Biochemist: The target is a group 1 truncated hemoglobin from Shimazuella, or possibly one domain of it, and the binder is a 118-residue nanobody.

Target sequence: MEDESIYDSFGGEKTIAAIVHEFHHLLVTDEKLAHYFQDVNLNHLRIGQMTLLIIYLFGGPNRYHGKNMREIHKGLYISSEAYERAVTHFKKAMKKYNTPIRLMAKVEALLRGVKPHIVMK

Starting design: QVQLVESGGGLVQPGGSLRLSCVASGFTSSDSIDNWFRQAPGKEREFVAGVLSHFDSIYYADSVKGRFTVSRDDAKNTVYLQMNSLKPEDTGVYYCKRLELKRFRELWGQGTQVTVSS

Computed backbone of the complex, before any changes:
Amino acid sequence: MEDESIYDSFGGEKTIAAIVHEFHHLLVTDEKLAHYFQDVNLNHLRIGQMTLLIIYLFGGPNRYHGKNMREIHKGLYISSEAYERAVTHFKKAMKKYNTPIRLMAKVEALLRGVKPHIVMK
Amino acid sequence: QVQLVESGGGLVQPGGSLRLSCVASGFTSSDSIDNWFRQAPGKEREFVAGVLSHFDSIYYADSVKGRFTVSRDDAKNTVYLQMNSLKPEDTGVYYCKRLELKRFRELWGQGTQVTVSS
């Protein structure tokens, strides 16, 4: 129990994939964030890649073979404000799928650790 | 229990160099996010540099970019911070933090003092 990864706490990838699908929807419909997602023909691929990355970050299997975190966000100049909006959307997605408060807190701590690797430069 | 131990701090003149080490004292996973923070007297702790190992993602705060280099030696369970061209404003206690992904465990060191003064 105390050694359980976030991935195991969600019971594997099914719920995580559903949360990521909702997260992506919230991102692309947010007026302040939509410009990061201009090529709608990439939505399916983008959701798939996000899911694999998040599964790994949650301590699950590493099946991601795409660009590294820096390369994915290179040239986007994501502000701290934009990052925090994205975190809010991820929390909304987790709430939609009845994620326990304690598990949501773990995800927020993870996202705080990742933030410096995504936000500008 | 696993603890992180920083070492390599000390007193150095402006323009000097120091290399900090952060060593895990027990078993820990290399699937981790490893960040360095620092805290000057009377100020809040601030991010300095970090590495996300499996994505070759390395990031530096603007105030240290070009002067500091972070690296990892997974065989030794050690994260390094090479600090060059040190300035008085780099003075503070430097902390390493590791977030293990698979176990979801946050580990903090107790800090090492870096003092830059003439």

How does the binder sit?

Structural biologist: Numbering runs sequentially along each chain, with no antibody scheme. In CDR1, D31 hydrogen-bonds to target Y56 and N35 to target H117. CDR2 reaches both of those residues too, with its F55 lying among target L53, Y56, Y64 and N68. Framework F47 rests on target P116, while CDR3 spans the target's N-terminal segment and helical residues L57, K106 and L110. Every structure and binding outcome here is computed, not measured.

Biochemist: Each design is compared with the best so far, the incumbent. What does I58→V in the binder do to predicted affinity?

Structural biologist: It reduces it. I58, in CDR2, only grazes target R70. Valine is one carbon smaller, and the variant has no reliable pose. So faint a contact doesn't explain the loss.

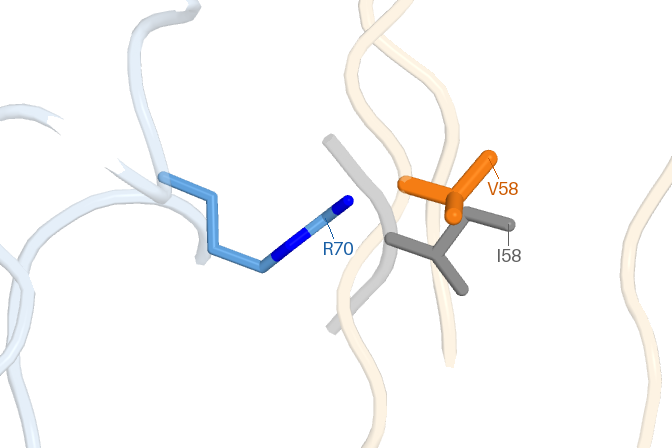
I58→V beside target R70, with the old side chain gray, the new one orange and target residues blue. Dashes in these pictures mark polar contacts in a single prediction; the discussion ignores those that don't recur across predictions.

Biochemist: Weaker or stronger: the binder with E106→V?

Structural biologist: Weaker, in the prediction. This CDR3 glutamate just brushes target A109, and with valine the binder can't be placed confidently. A charged residue may suit this edge better than a greasy, branched one.

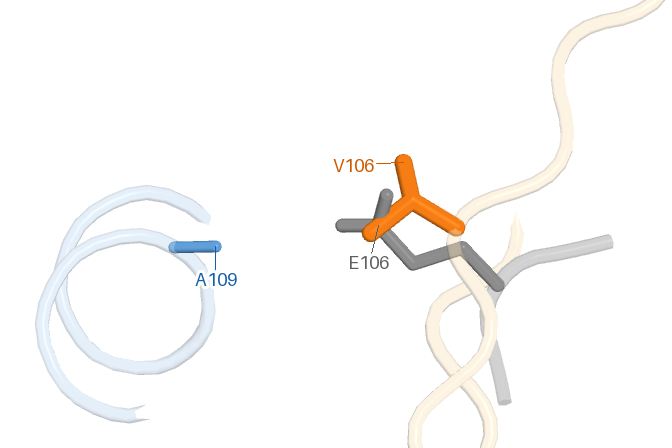
E106→V near target A109.

Biochemist: Assume K102→Q is introduced. Is binding predicted to drop?

Structural biologist: Yes, it is. K102, in CDR3, lies against target G59 and makes a backbone-to-backbone hydrogen bond with target S5. Glutamine could in principle keep that bond, but it lacks the charge, and no dependable pose emerges.

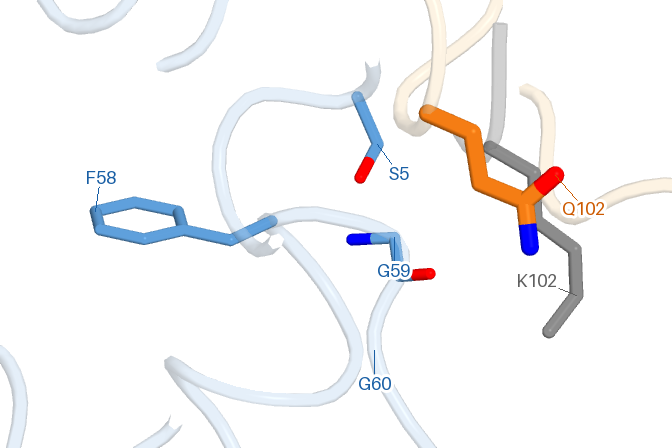
K102→Q laid onto the earlier design's pose, with target S5, F58, G59 and G60.

Biochemist: Any binding penalty from N35→T?

Structural biologist: Yes, a predicted penalty. N35 hydrogen-bonds to target H117. Threonine's hydroxyl sits closer to the backbone than asparagine's amide and may fall short, though the new pose is too uncertain to tell.

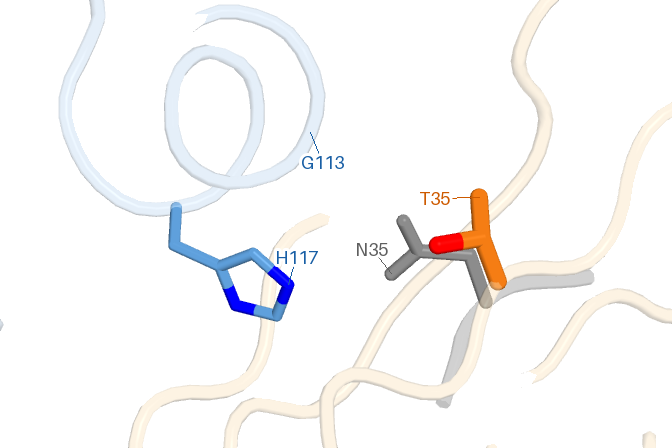
N35→T with target G113 and H117.

Biochemist: What does K102→N do to affinity?

Structural biologist: It lowers the predicted affinity. Asparagine gives up both the charge and the length of the lysine lying on target G59, and its contacts can't be assigned with confidence.

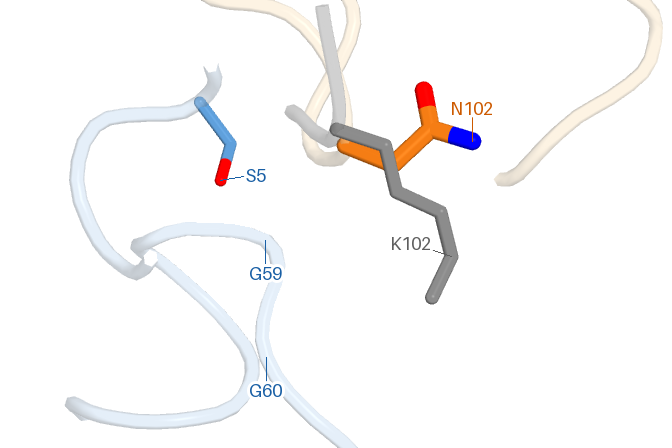
K102→N with target S5, G59 and G60.

Biochemist: Is the design with I58→T weaker or stronger?

Structural biologist: Weaker by prediction, with no trustworthy pose. Threonine, like valine, keeps the branching but loses bulk. With only a glancing contact to target R70, isoleucine may matter more for supporting CDR2 itself.

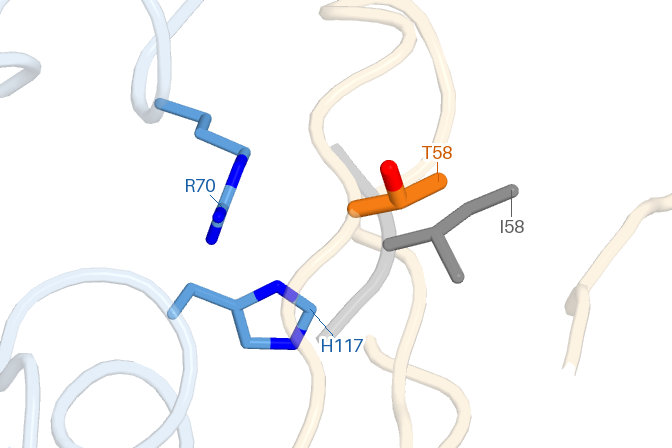
I58→T near target R70 and H117.

Biochemist: Suppose R103 becomes serine, R103→S. Does predicted binding fall?

Structural biologist: Yes, it falls. This CDR3 arginine rests against target D3 and forms a salt bridge with it. The variant's placement is uncertain, but a short, neutral serine cannot supply that charge pairing, which is a plausible cause.

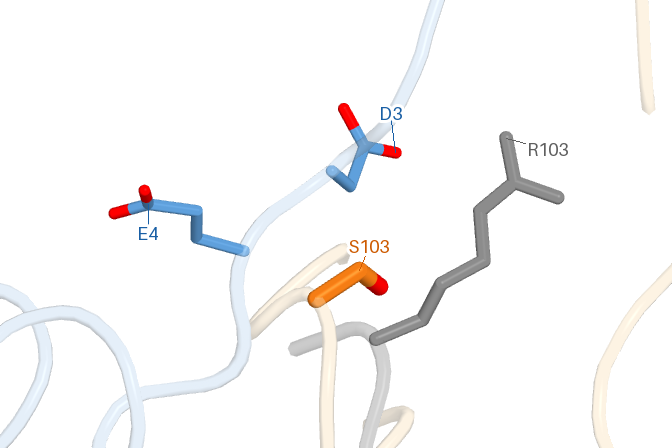
R103→S with target D3 and E4.

Biochemist: Is there a cost to K102→S?

Structural biologist: There is a predicted cost. Serine removes most of the side chain that meets target G59, and again the complex isn't confidently modelled. Small polar residues seem poor substitutes for this lysine.

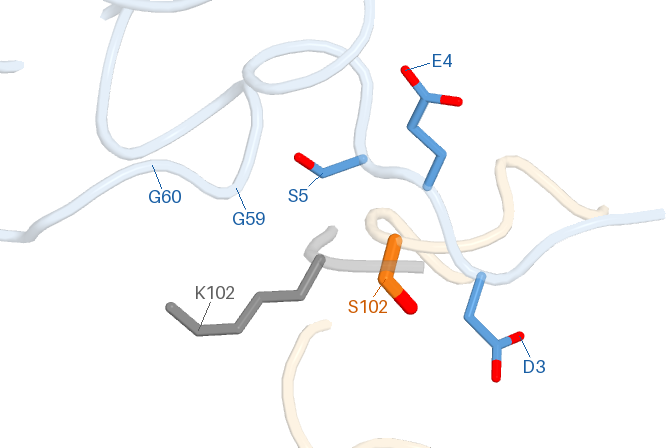
K102→S with target D3, E4, S5, G59 and G60.

Biochemist: How does N35→S affect affinity?

Structural biologist: The prediction goes down, and the pose is unreliable. Serine has threonine's short reach without its methyl group, so the shared problem is probably loss of the amide that bonds to target H117.

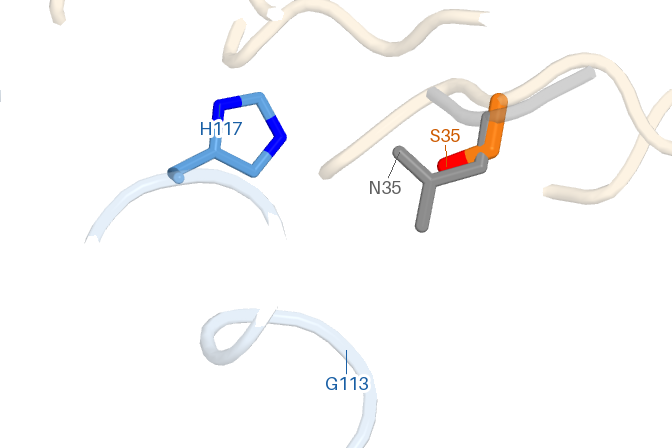
N35→S laid onto the earlier design's pose, with target G113 and H117.

Biochemist: Stronger or weaker with S57→G?

Structural biologist: It is predicted to be weaker. Binder S57, in CDR2, hydrogen-bonds to target H117 through both backbone and side chain. Glycine removes the hydroxyl and may loosen the loop, though there is no firm pose to check that against.

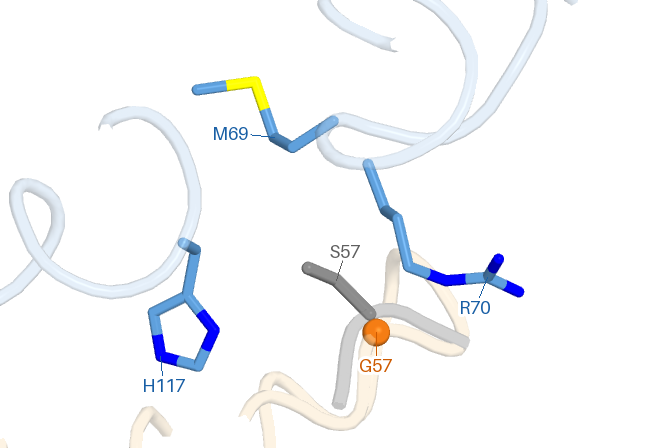
S57→G with target M69, R70 and H117.

Biochemist: With K102→L, is binding expected to drop?

Structural biologist: Yes, and no clear pose results. Leucine offers hydrocarbon to lay against target G59, yet it fails to improve matters, as do the polar replacements. All of them lack lysine's long, positively charged arm, which I infer suits this spot near the target's acidic N-terminus.

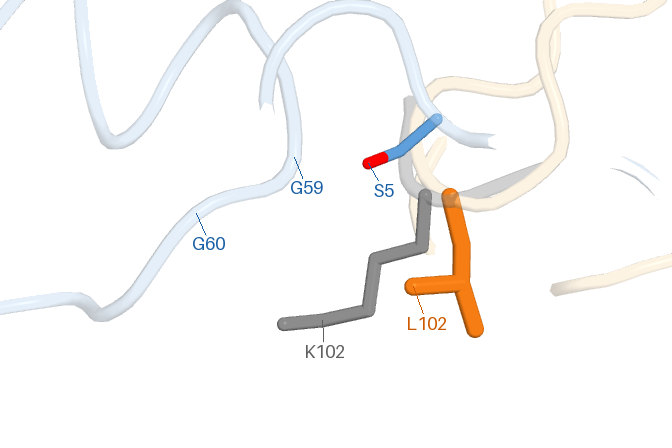
K102→L with target S5, G59 and G60.

Biochemist: Any penalty from Y59→Q?

Structural biologist: None; it's a large predicted gain, and this design becomes the incumbent. Binder Y59, in CDR2, rests on target P116 and hydrogen-bonds to the backbone of M120. Glutamine lies against target H117 and K121 instead. Binder N35 gains a hydrogen bond to the backbone of target G113, and F55 gains contact with target L57 and M69.

There are losses too: binder S57's backbone bond to target H117, R103's salt bridge to target D3, and F104's contact with target L110. Perhaps the slimmer, flexible side chain lets the whole binder settle better than the rigid ring allows.

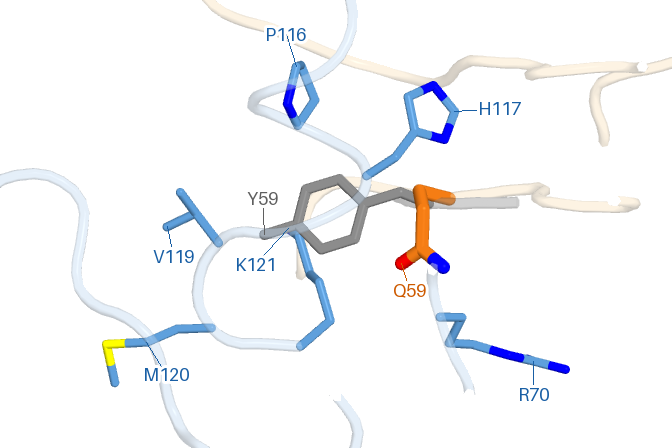
Y59→Q with target R70, P116, H117, V119, M120 and K121.

Biochemist: On that incumbent, what does F104→N do to affinity?

Structural biologist: It cuts predicted affinity sharply. The CDR3 ring sits against target I6 and K106, whose side chains both offer hydrocarbon surface. A small polar amide probably can't cover that patch, and the binder no longer takes a confident pose.

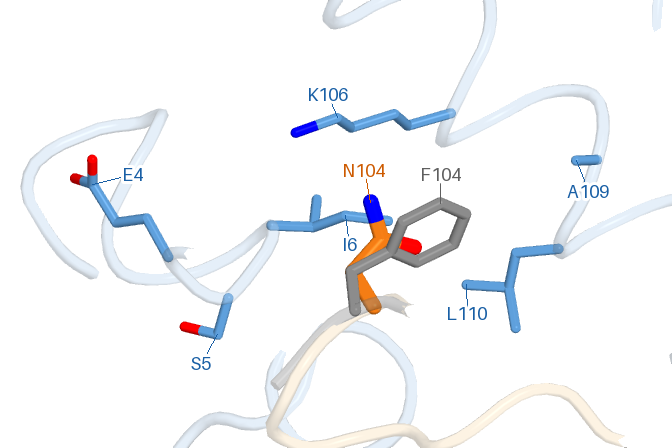
F104→N with target E4, S5, I6, K106, A109 and L110.

Biochemist: Weaker or stronger: L101→F?

Structural biologist: Weaker, as modelled. L101, in CDR3, touches target L57. Phenylalanine keeps that and reaches target L110, while binder I33 picks up target V114. But binder H54 loses its hydrogen bond to target Y56, and F55 loses target L57. The larger ring may gain its contacts at the expense of CDR2's fit.

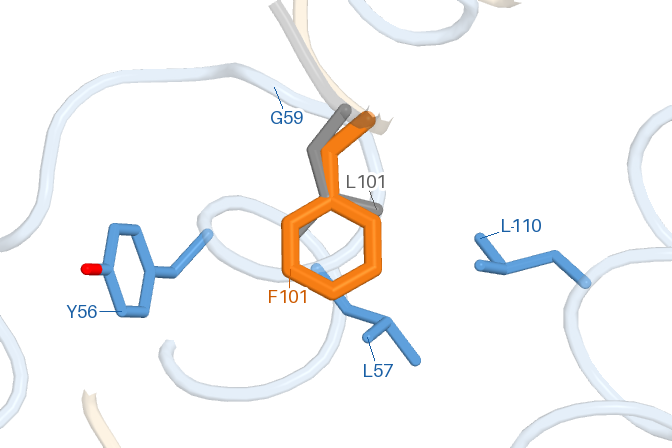
L101→F with target Y56, L57, G59 and L110.

Biochemist: Assume N35→R. Is binding predicted to decline?

Structural biologist: Yes, steeply, with no credible pose. In the incumbent, N35 bonds to both target H117 and the backbone of G113. Arginine is much longer and charged, and may not fit. With the shorter residues also losing, this position seems to need asparagine's particular size and amide.

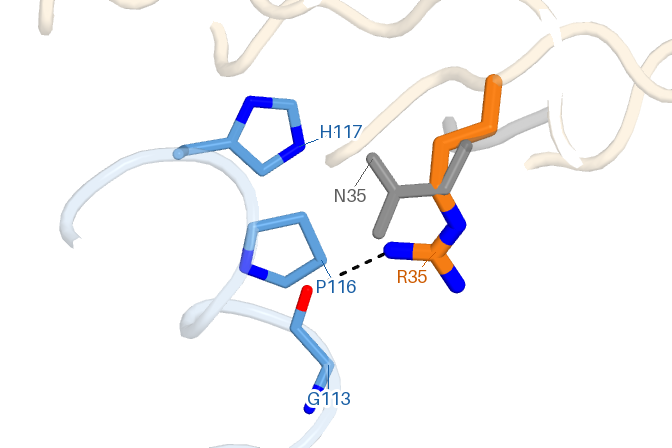
N35→R with target G113, P116 and H117.

Biochemist: Does F55→Y carry a penalty?

Structural biologist: None is predicted, and no bonus either, so the incumbent stays. Tyrosine keeps the ring's contacts with target L53, Y56, Y64 and N68, but loses L57, M69 and the backbone bond to N68. Binder L52 also leaves target H117, and H54 loses its bond to target Y56. The retained aromatic contacts may be what matters most.

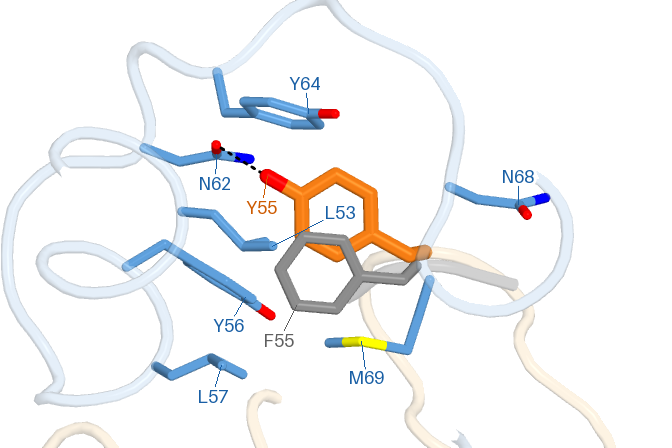
F55→Y with target L53, Y56, L57, N62, Y64, N68 and M69.

Biochemist: What happens to affinity with L52→I?

Structural biologist: It is predicted to rise, and the mutation joins Y59→Q in the incumbent. L52, in CDR2, touches target M69 and H117; isoleucine keeps only H117. Around it, binder D31 now leans on target Y56, S53 hydrogen-bonds to Y56, and H54 trades its bond with Y56 for one with target N62. Binder F55 loses target M69. Moving the branch nearer the backbone may reshape the loop to fit better around target Y56.

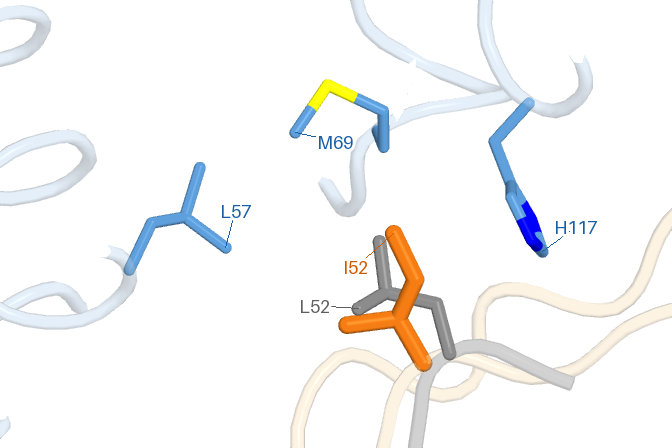
L52→I with target L57, M69 and H117.

Biochemist: And L99→I, weaker or stronger?

Structural biologist: Stronger in the prediction, so it is carried forward too. Both side chains rest on target L110, a natural hydrophobic partner. The differences lie elsewhere in CDR3: F104 gains a backbone-to-backbone hydrogen bond with target E4, and binder E106 settles against target A109. Isoleucine favors an extended backbone, which may help position the loop.

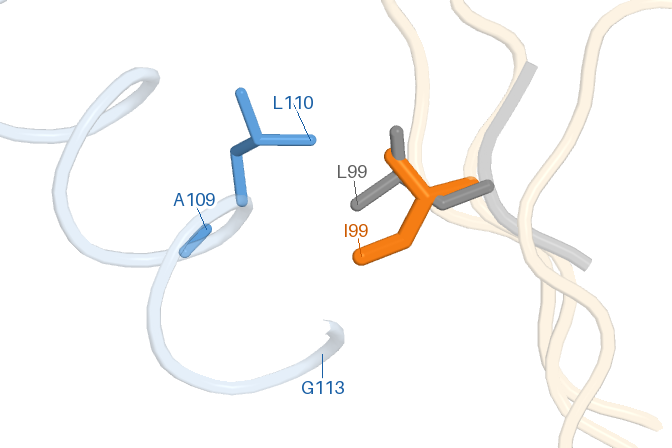
L99→I with target A109, L110 and G113.

Biochemist: If F104→K is introduced, is binding expected to fall?

Structural biologist: Yes, a large drop is predicted. Lysine still touches target I6 and K106, bonds to the backbone of E4 in place of the backbone-to-backbone link, and adds hydrogen bonds with target S9 and K106. Binder F55 regains target M69, but D31 and S53 lose contacts with target Y56, and K102 loses a bond to the backbone of target G59.

As with asparagine, the likely problem is exchanging a broad hydrophobic ring for a polar group, here with a positive charge beside target K106. New hydrogen bonds need not repay that.

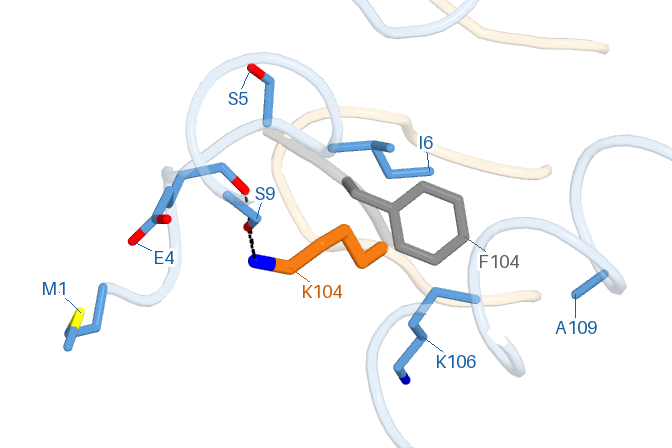
F104→K with target M1, E4, S5, I6, S9, K106 and A109.

Biochemist: Which design is best overall?

Structural biologist: The one combining Y59→Q, L52→I and L99→I. Its modelled interface is confident, and it is predicted to bind far better than the start.

Final design: QVQLVESGGGLVQPGGSLRLSCVASGFTSSDSIDNWFRQAPGKEREFVAGVISHFDSIQYADSVKGRFTVSRDDAKNTVYLQMNSLKPEDTGVYYCKRIELKRFRELWGQGTQVTVSS

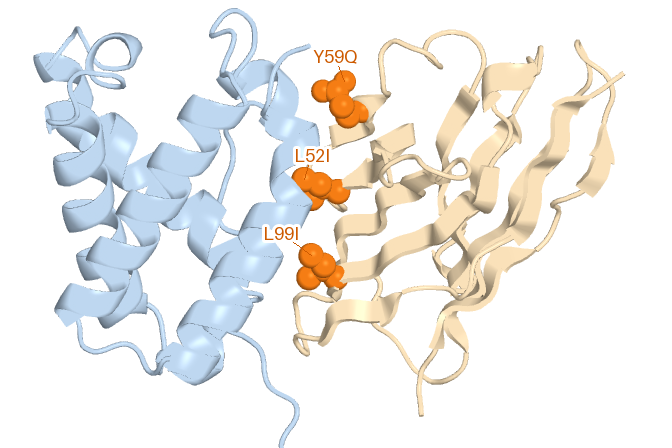
The whole final complex, with the target pale blue, the binder pale orange and side chains that differ from the start as orange spheres.

Biochemist: So what does this target want from a binder?

Structural biologist: The predictions favor close fits around target Y56 and H117. Binder D31, S53, H54 and F55 surround Y56, with either phenylalanine or tyrosine serving at 55. At H117 they favor asparagine at binder 35 and serine at 57 for hydrogen bonds, with isoleucine at 52 and glutamine at 59 alongside.

In CDR3 they favor isoleucine at 99 against target L110, leucine at 101 against target Y56 and L57, and phenylalanine at 104 over target I6 and K106. They also favor positive charges at 102 and 103: in the final design, K102 bonds to the backbone of target G59 and G60, and R103 again forms its salt bridge with target D3.

Above all, the predictions argue against a polar or charged replacement for F104 and against arginine at 35. They also disfavor shortening N35, enlarging L101, removing S57's hydroxyl or neutralizing K102 or R103. Even binder I58 and E106 fare better unchanged in these designs, so a light contact doesn't make a position free to vary.